Interviewer: The target is a DUF5318 domain-containing protein from Acidithrix.

Target sequence: MERQSKIDISGVNERTVDFVLARRALLRAFGRGEVLKTEICDAQPELMRAALNLGKPKSSICPICRDTKLVSVYFAFGPKLPAHGRCLNSESEIDSILSRHIDAKVYEVEVCLNCKWNHLDRLLAPFVFGEESA

Starting nanobody, numbered sequentially: EVQLQESGGGLVQAGGSLRLSCAASGRTIIIAFMGWFRQAPGKEREFVAEILLGAGPTYYADSVKGRFTISRDNAKNTVYLQMNSLKPEDTAVYYCAAPRNPFSRNRYWGQGTQVTVSS

Folding the sequences together gives this model.
């Protein structure tokens, strides 16, 4: 099923970019000692507050501390959103933003509440014919 | 550590163009995207443009859309901001950023490069 057929406004559809390969490469570099723990367990206080208050549980376990389940935080930017972005608390809110704004985007970030590991998992954005940029 | 070096700022007349560059060095594998912010005197730092590394989607602030273009050269770990049709309102210090996520926008910054647009 094409993602484009789900959104009936000016050809707008949902597009997903995932970062599985980047995540795996980073964790391999960490395992080889090429990246420091302080460089990847670096969630800022604002992200930690969002993860604590609005995080959605994941089934996966933190790849660094290996005992704590991760949470997902969803964070939106767009023309009618605050310049510093807006943390989202439901799937319906995500769908609403992406269906209403051609320039909106939603970041899905995984966070470990124990060690502050964090990584970008996905980017969700409206997919618009003729406006996709390189 | 990641180091960012901006270049390309300067003085230009309204309607003119400038191209800013930001070169990333160090442990660049930890970067998820690169982008530009700007700060005019007496104002808060504001988002200008960003590009996600890997897939390459770009995003712009409304105030620059259609006039500015962000691009990258993967071989050089370098991001460019082509600024066309410059206005006096574009006068600011332009900062390169290389965050790991949206909440890390203040983690890795360049020193800034001044852009001045005269009327």
């Amino acid at each position: 099923m094409e993602r484009q057929s789900k959104i009936d406004i000016s050809g707008v559809n949902e597009r997903t970019v995932d970062f599985v390969l980047a995540r795996r490469a980073l964790l391999r570099a960490f395992g080889r000692g090429e990246v420091l723990k302080t460089e990847i367990c670096d969630a800022q206080p604002e992200l930690m507050r969002a993860a604590l208050n609005l995080g959605k549980p994941k089934s996966s376990i933190c790849p660094i501390c290996r005992d704590t389940k991760l949470v997902s935080v969803y964070f939106a930017f767009g023309p009618k959103l605050p310049a510093h972005g807006r943390c989202l608390n439901s799937e319906s809110e995500i769908d609403s933003i992406l269906s209403r704004h051609i320039d909106a985007k939603v970041y899905e970030v995984e966070v470990c509440l124990n060690c502050k590991w964090n990584h970008l998992d996905r980017l969700l954005a409206p997919f618009v014919f003729g406006e996709e940029s390189a | 550590e990641v180091q960012l070096q901006e270049s390309g700022g300067g003085l230009v007349q309204a309607g003119g163009s400038l191209r800013l560059s930001c070169a990333a060095s160090g442990r660049t594998i930890i970067i998820a995207f690169m982008g530009w912010f700007r700060q005019a005197p007496g104002k808060e730092r504001e988002f200008v443009a960003e590009i996600l590394l890997g897939a390459g989607p770009t995003y712009y602030a409304d105030s620059v859309k259609g006039r500015f273009t962000i691009s990258r050269d993967n071989a050089k770990n370098t991001v460019y901001l082509q600024m066309n049709s410059l206005k006096p309102e574009d006068t600011a210090v332009y900062y390169c950023a290389a965050p790991r996520n949206p909440f890390s926008r203040n983690r890795y910054w360049g020193q800034g490069t001044q852009v001045t647009v005269s009327s």

Designer: All structures and outcomes here are computed, so any effect on binding is a plausible guess rather than a measurement.

Interviewer: What happens with L52→W in CDR2, plus N101→V and P102→F in CDR3?

Designer: The variant ranks far lower than the start. L52 originally touches the target's F19 and L123, N101 hydrogen-bonds to its N118, and P102 sits against its F77 and Y107. No reliable pose emerges afterward. Crowding or the lost bond could be responsible, but the edits can't be separated.

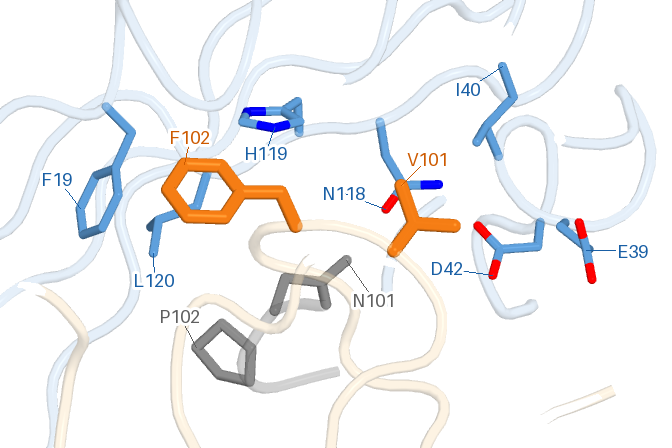
P102→F and N101→V overlaid on the earlier pose near target D42, N118 and L120, with old side chains gray, new ones orange and target residues blue. Here and below, any dashes link polar atoms that lie close in one sampled model; the discussion ignores those that don't recur across predictions.

Interviewer: And F33→G alone, in CDR1?

Designer: It ranks lower. F33 rests against the target's Y107, and with glycine the nanobody can't be placed with confidence. That suggests the ring helps seat it on this aromatic surface.

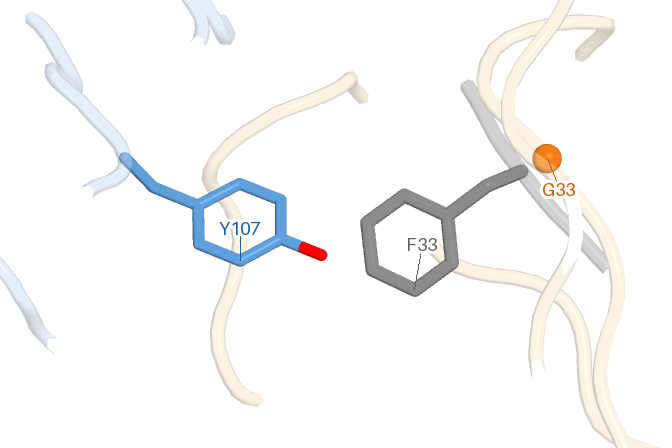
F33→G overlaid on the earlier pose beside target Y107.

Interviewer: How about I30→W, P57→Y and R100→T, one in each CDR?

Designer: Together they rank far lower. I30 lies against target L26 and V35, while P57 grazes V17. R100 forms a salt bridge with target D42 and hydrogen-bonds to I40's backbone and N118. Threonine lacks that reach and charge, although the uncertain pose leaves the cause open.

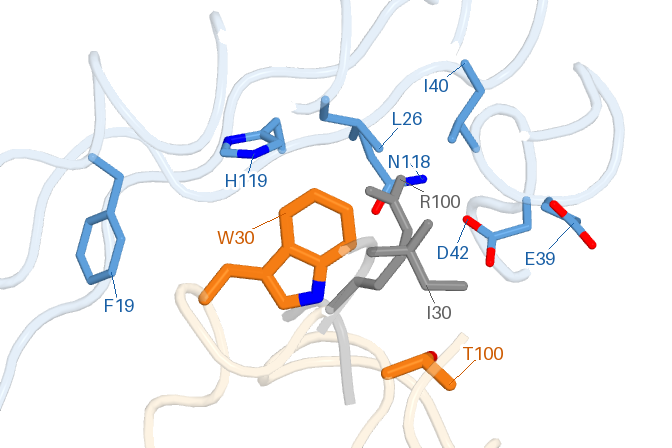
R100→T and I30→W near target L26, I40, D42 and N118.

Interviewer: What about I30→L, G54→N and R105→A, also across the three CDRs?

Designer: This ranks higher and becomes the best design so far. L30 keeps contact with target V35 and trades L26 for E39, while N54 newly brushes A22. R105 has no stable partner, but alanine nestles against target D42 and makes a backbone-to-backbone hydrogen bond with it. The binder's E50 loses its salt bridge to target K105. A small side chain may let CDR3 approach more closely, though no edit can claim the gain alone.

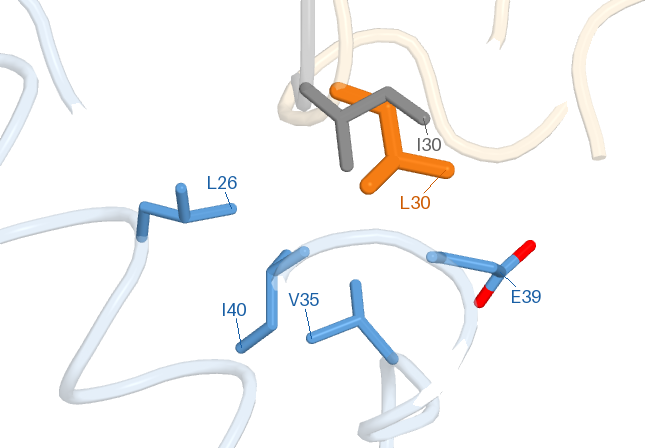
I30→L among target L26, V35, E39 and I40.

Interviewer: What does P99→K do in CDR3?

Designer: It ranks far higher, so it is carried forward. Neither residue makes lasting contact with the target, although the binder's A105 gains another hydrogen bond to target D42. Removing proline's backbone constraint might let the loop settle, but the contacts don't explain so large a gain.

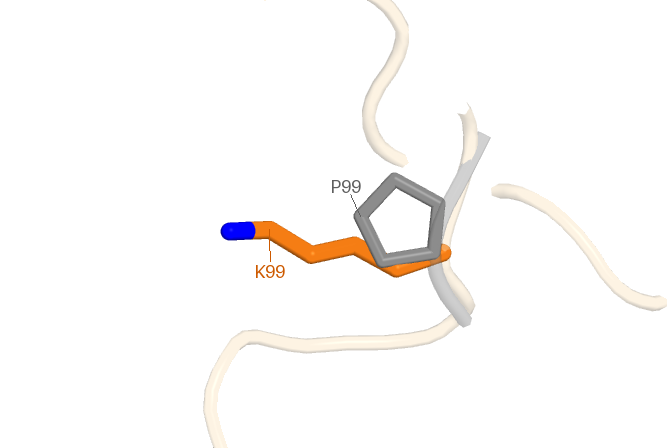
P99→K, with no target residue close enough to draw.

Interviewer: Next, L30→R and F33→L in CDR1, with S104→R in CDR3?

Designer: That combination falls far lower in the ranking, with no dependable pose. Beforehand, L30 touches target V35 and E39, F33 touches Y107 and L120, and S104's backbone bonds to Q44. Losing the ring at 33 may contribute, as glycine there suggests.

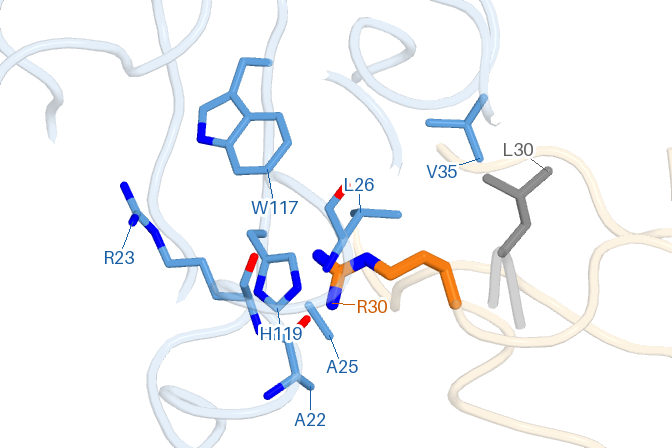
L30→R overlaid on the earlier pose near target L26, V35 and H119.

Interviewer: Suppose L30→R comes with S104→Y and A105→G instead?

Designer: The variant ranks far lower. R30 keeps leucine's contacts and adds a salt bridge and hydrogen bond to target E39. However, Y104 only skims target Q44, G105 loses alanine's hold on D42, and the pose moves. An attractive new charge pair apparently doesn't offset the other changes.

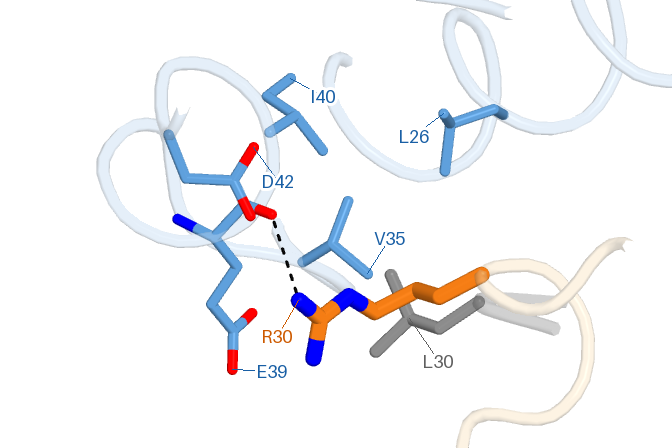
L30→R near target V35, E39 and D42.

Interviewer: And F103→A, in CDR3?

Designer: Lower than the best design so far. F103 sits among target L47, F75, F77, Y107, V109 and L120, with its backbone bonded to Q44. Alanine retains only F75, and the nanobody shifts. This hydrophobic pocket seems to need a large nonpolar side chain.

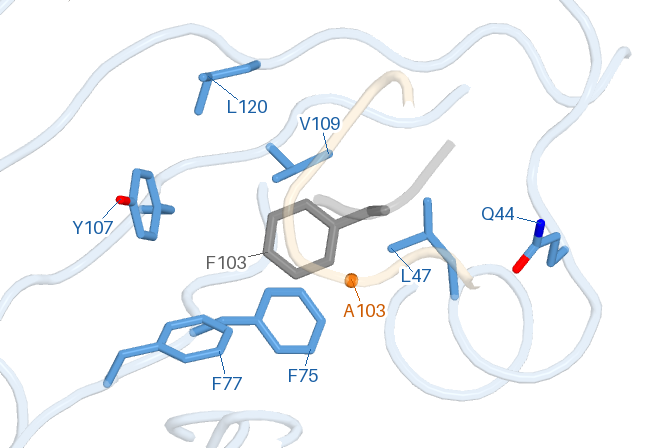
F103→A amid target L47, F75, Y107 and V109.

Interviewer: What about its neighbor, S104→P?

Designer: Proline ranks higher and joins the best design so far. Serine's backbone bond to target Q44 gives way to contacts with E46 and F75. The pose adjusts, bringing the binder's framework F47 against target A83. Proline may both stiffen the loop and supply a useful nonpolar surface.

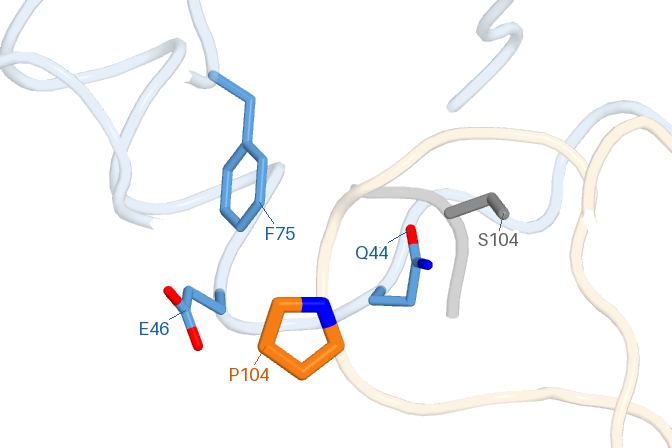
S104→P near target Q44, E46 and F75, with the old binder overlaid on the new pose.

Interviewer: How does Y59→F fare in CDR2?

Designer: It ranks lower. Y59 lies against target F77, K105 and Y107, and hydrogen-bonds to Y107. Phenylalanine lacks only the hydroxyl, yet holds none of these contacts steadily. The hydrogen bond probably keeps the ring in place.

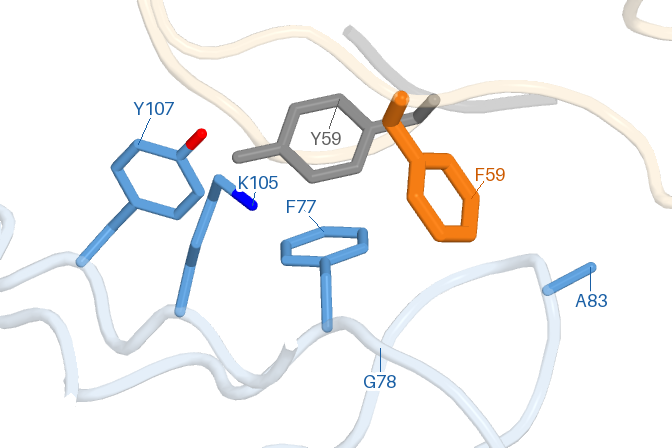
Y59→F near target F77, K105 and Y107.

Interviewer: Now R100→Y, N101→L and P104→R, all in CDR3?

Designer: They rank far lower, and the pose becomes uncertain. The edits remove R100's salt bridge to target D42, N101's hydrogen bonds to Q44 and N118, and the proline beside E46 and F75. Tyrosine and leucine seem poor substitutes in that polar network, but the blame can't be apportioned.

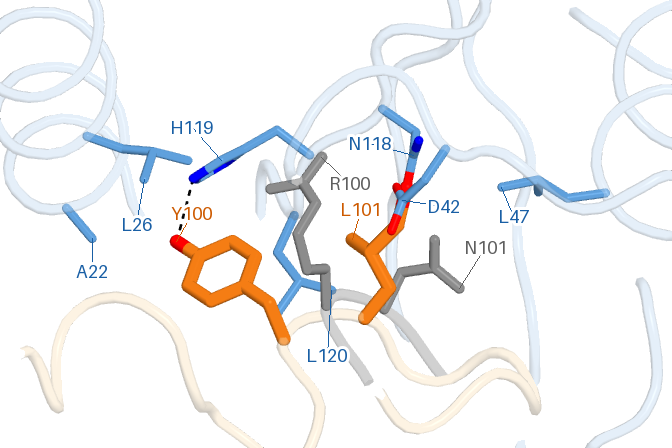
R100→Y and N101→L near target D42, N118 and L120.

Interviewer: What about I29→W and F33→T in CDR1, with R107→Y in CDR3?

Designer: This variant also ranks far lower. I29 fits against the target's helical A25 and L26, and F33 against its Y107 and L120. The binder's R107 pairs with target D42 and bonds to T38's backbone. With no trustworthy new pose, added bulk, the missing ring and the lost charge all remain suspects.

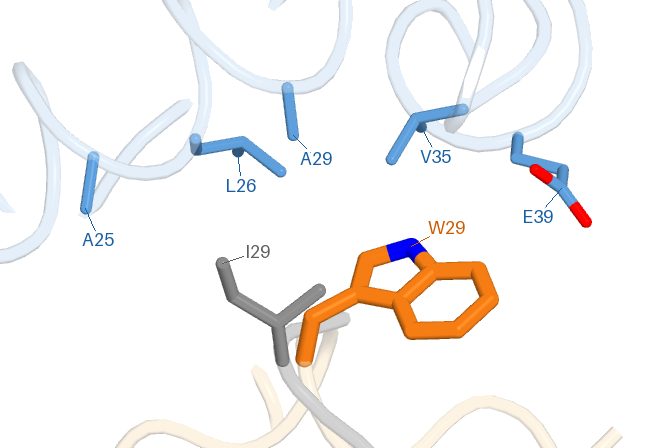
I29→W beside target A25, L26 and A29.

Interviewer: And Y108→R, in CDR3?

Designer: It ranks far lower. Neither side chain consistently touches the target, although the binder's F47 loses target A83 and H84, and R100 fits less closely against N118. Tyrosine might support the loop's shape, but the contacts leave the size of the drop unexplained.

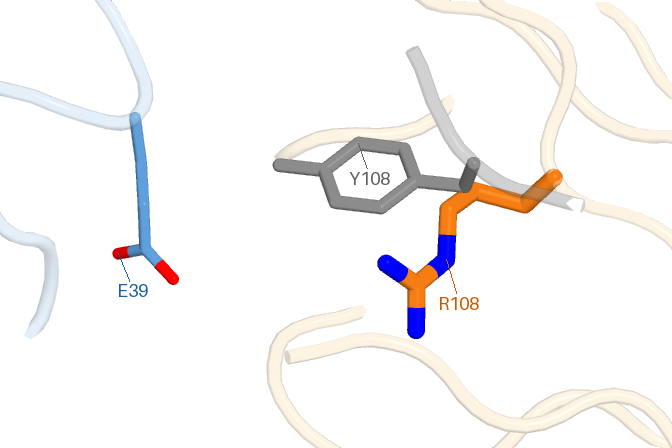
Y108→R near target E39.

Interviewer: How do F103→N, P104→M and R107→H do together?

Designer: The ranking is lower. In the best design so far, F103 reaches target E46, L47, A50, V73, F75, C87 and V109; asparagine keeps only L47 and F75. M104 trades E46 and F75 for D42, Q44 and L47, while H107 loses arginine's salt bridge. An underfilled pocket and the lost charge could both contribute.

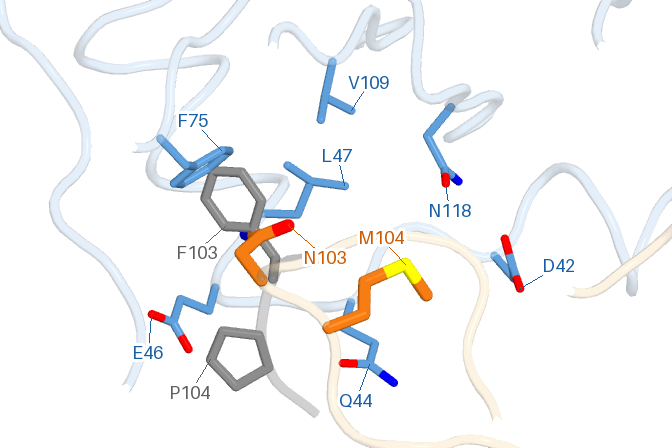
F103→N and P104→M near target Q44, L47 and F75.

Interviewer: What about R107→F by itself?

Designer: That single edit ranks far lower. Phenylalanine loses the salt bridge to target D42 and the hydrogen bond to T38's backbone, and finds no stable partner. New contacts from binder residues 104 to 106 don't compensate. This acidic patch appears to favor arginine's charge and reach, consistent with the tyrosine and histidine variants.

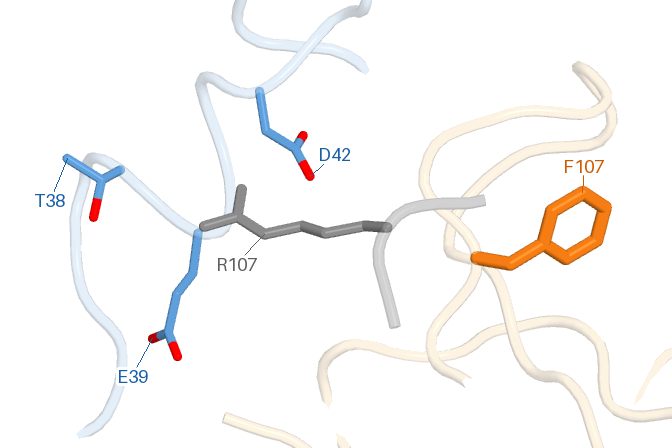
R107→F near target T38, E39 and D42.

Interviewer: And N54→L, in CDR2?

Designer: It ranks about level, so N54 stays. Both side chains lean on target F19. The binder's A55 gains contact with F19, while F33 and F103 lose target L120 and V109, respectively. This spot seems to tolerate either polar or nonpolar character.

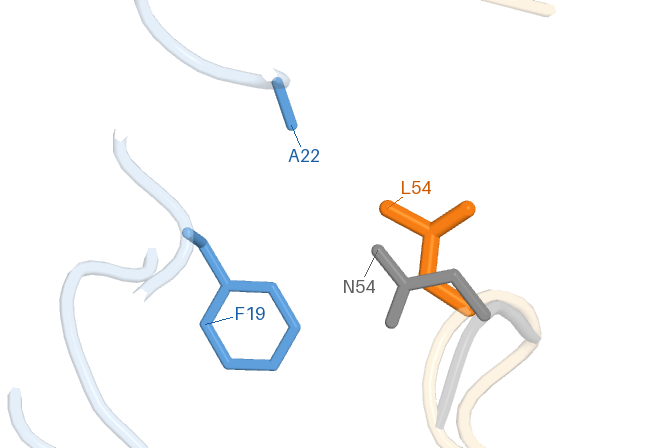
N54→L near target F19 and A22.

Interviewer: What comes of R27→Q in CDR1, with P102→I and F103→S?

Designer: These rank lower. Q27 replaces arginine's salt bridge to target E39 with hydrogen bonds to E39 and E34's backbone. I102 keeps target F75 and Y107, swapping V109 for F77. S103 loses the pocket altogether, a plausible cause given the alanine result, though it isn't isolated here.

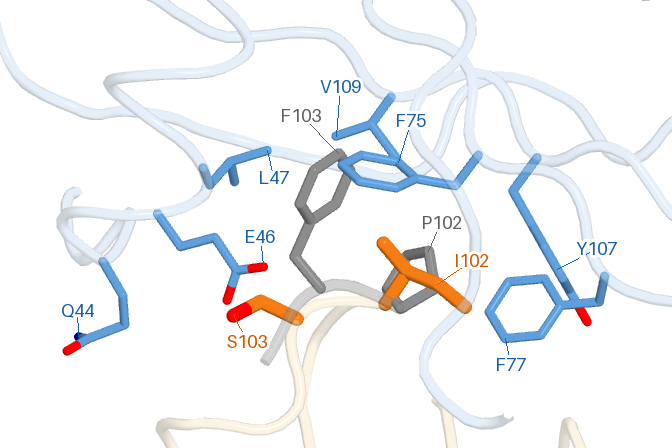
F103→S and P102→I near target L47, F75, F77 and Y107.

Interviewer: And N54→I and Y59→I in CDR2, with R100→V?

Designer: The variant ranks far lower, and its pose shifts. I54 still touches target F19, but I59 keeps only K105, losing F77 and Y107. V100 loses arginine's whole network with target E39, I40, D42 and N118. The changes at 59 and 100 are the likelier causes.

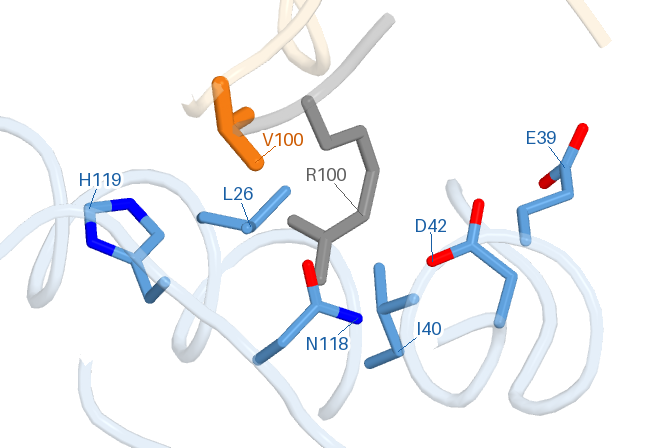
R100→V near target E39, I40, D42 and N118.

Interviewer: Which design is best overall?

Designer: The one carrying I30→L, G54→N, P99→K, S104→P and R105→A. It ranks far higher than the start, with a confidently predicted interface.

Final sequence: EVQLQESGGGLVQAGGSLRLSCAASGRTILIAFMGWFRQAPGKEREFVAEILLNAGPTYYADSVKGRFTISRDNAKNTVYLQMNSLKPEDTAVYYCAAKRNPFPANRYWGQGTQVTVSS

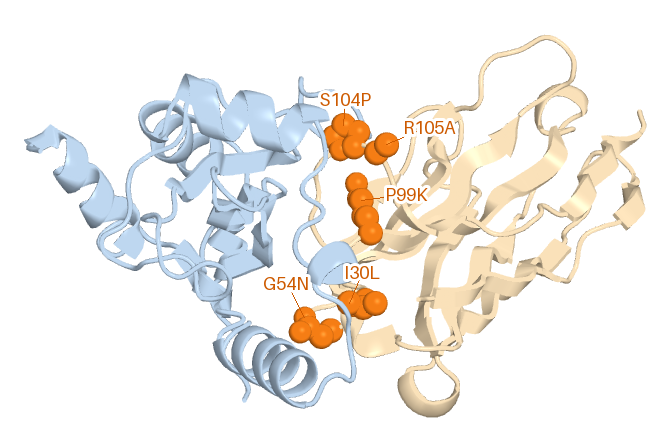
The final complex, with the target pale blue, the binder pale orange and side chains changed from the start as orange spheres.

Interviewer: So what does this target want from a binder?

Designer: The predictions favor a large nonpolar side chain at binder position 103, filling the pocket around target L47, F75 and V109, with proline at 104. They favor F33 and Y59 against target Y107, including Y59's hydroxyl. Around target D42, they favor the binder's R107 and probably R100, whose replacements come only alongside other edits. L30 and A105 suit the interface, though their separate contributions are unknown, and position 54 looks tolerant.

Without direct contacts, lysine is favored over proline at 99, and tyrosine over arginine at 108. The predictions argue against shrinking the aromatic anchors, stripping positive charge from around target D42, or assuming that a residue with no target contact is free to change.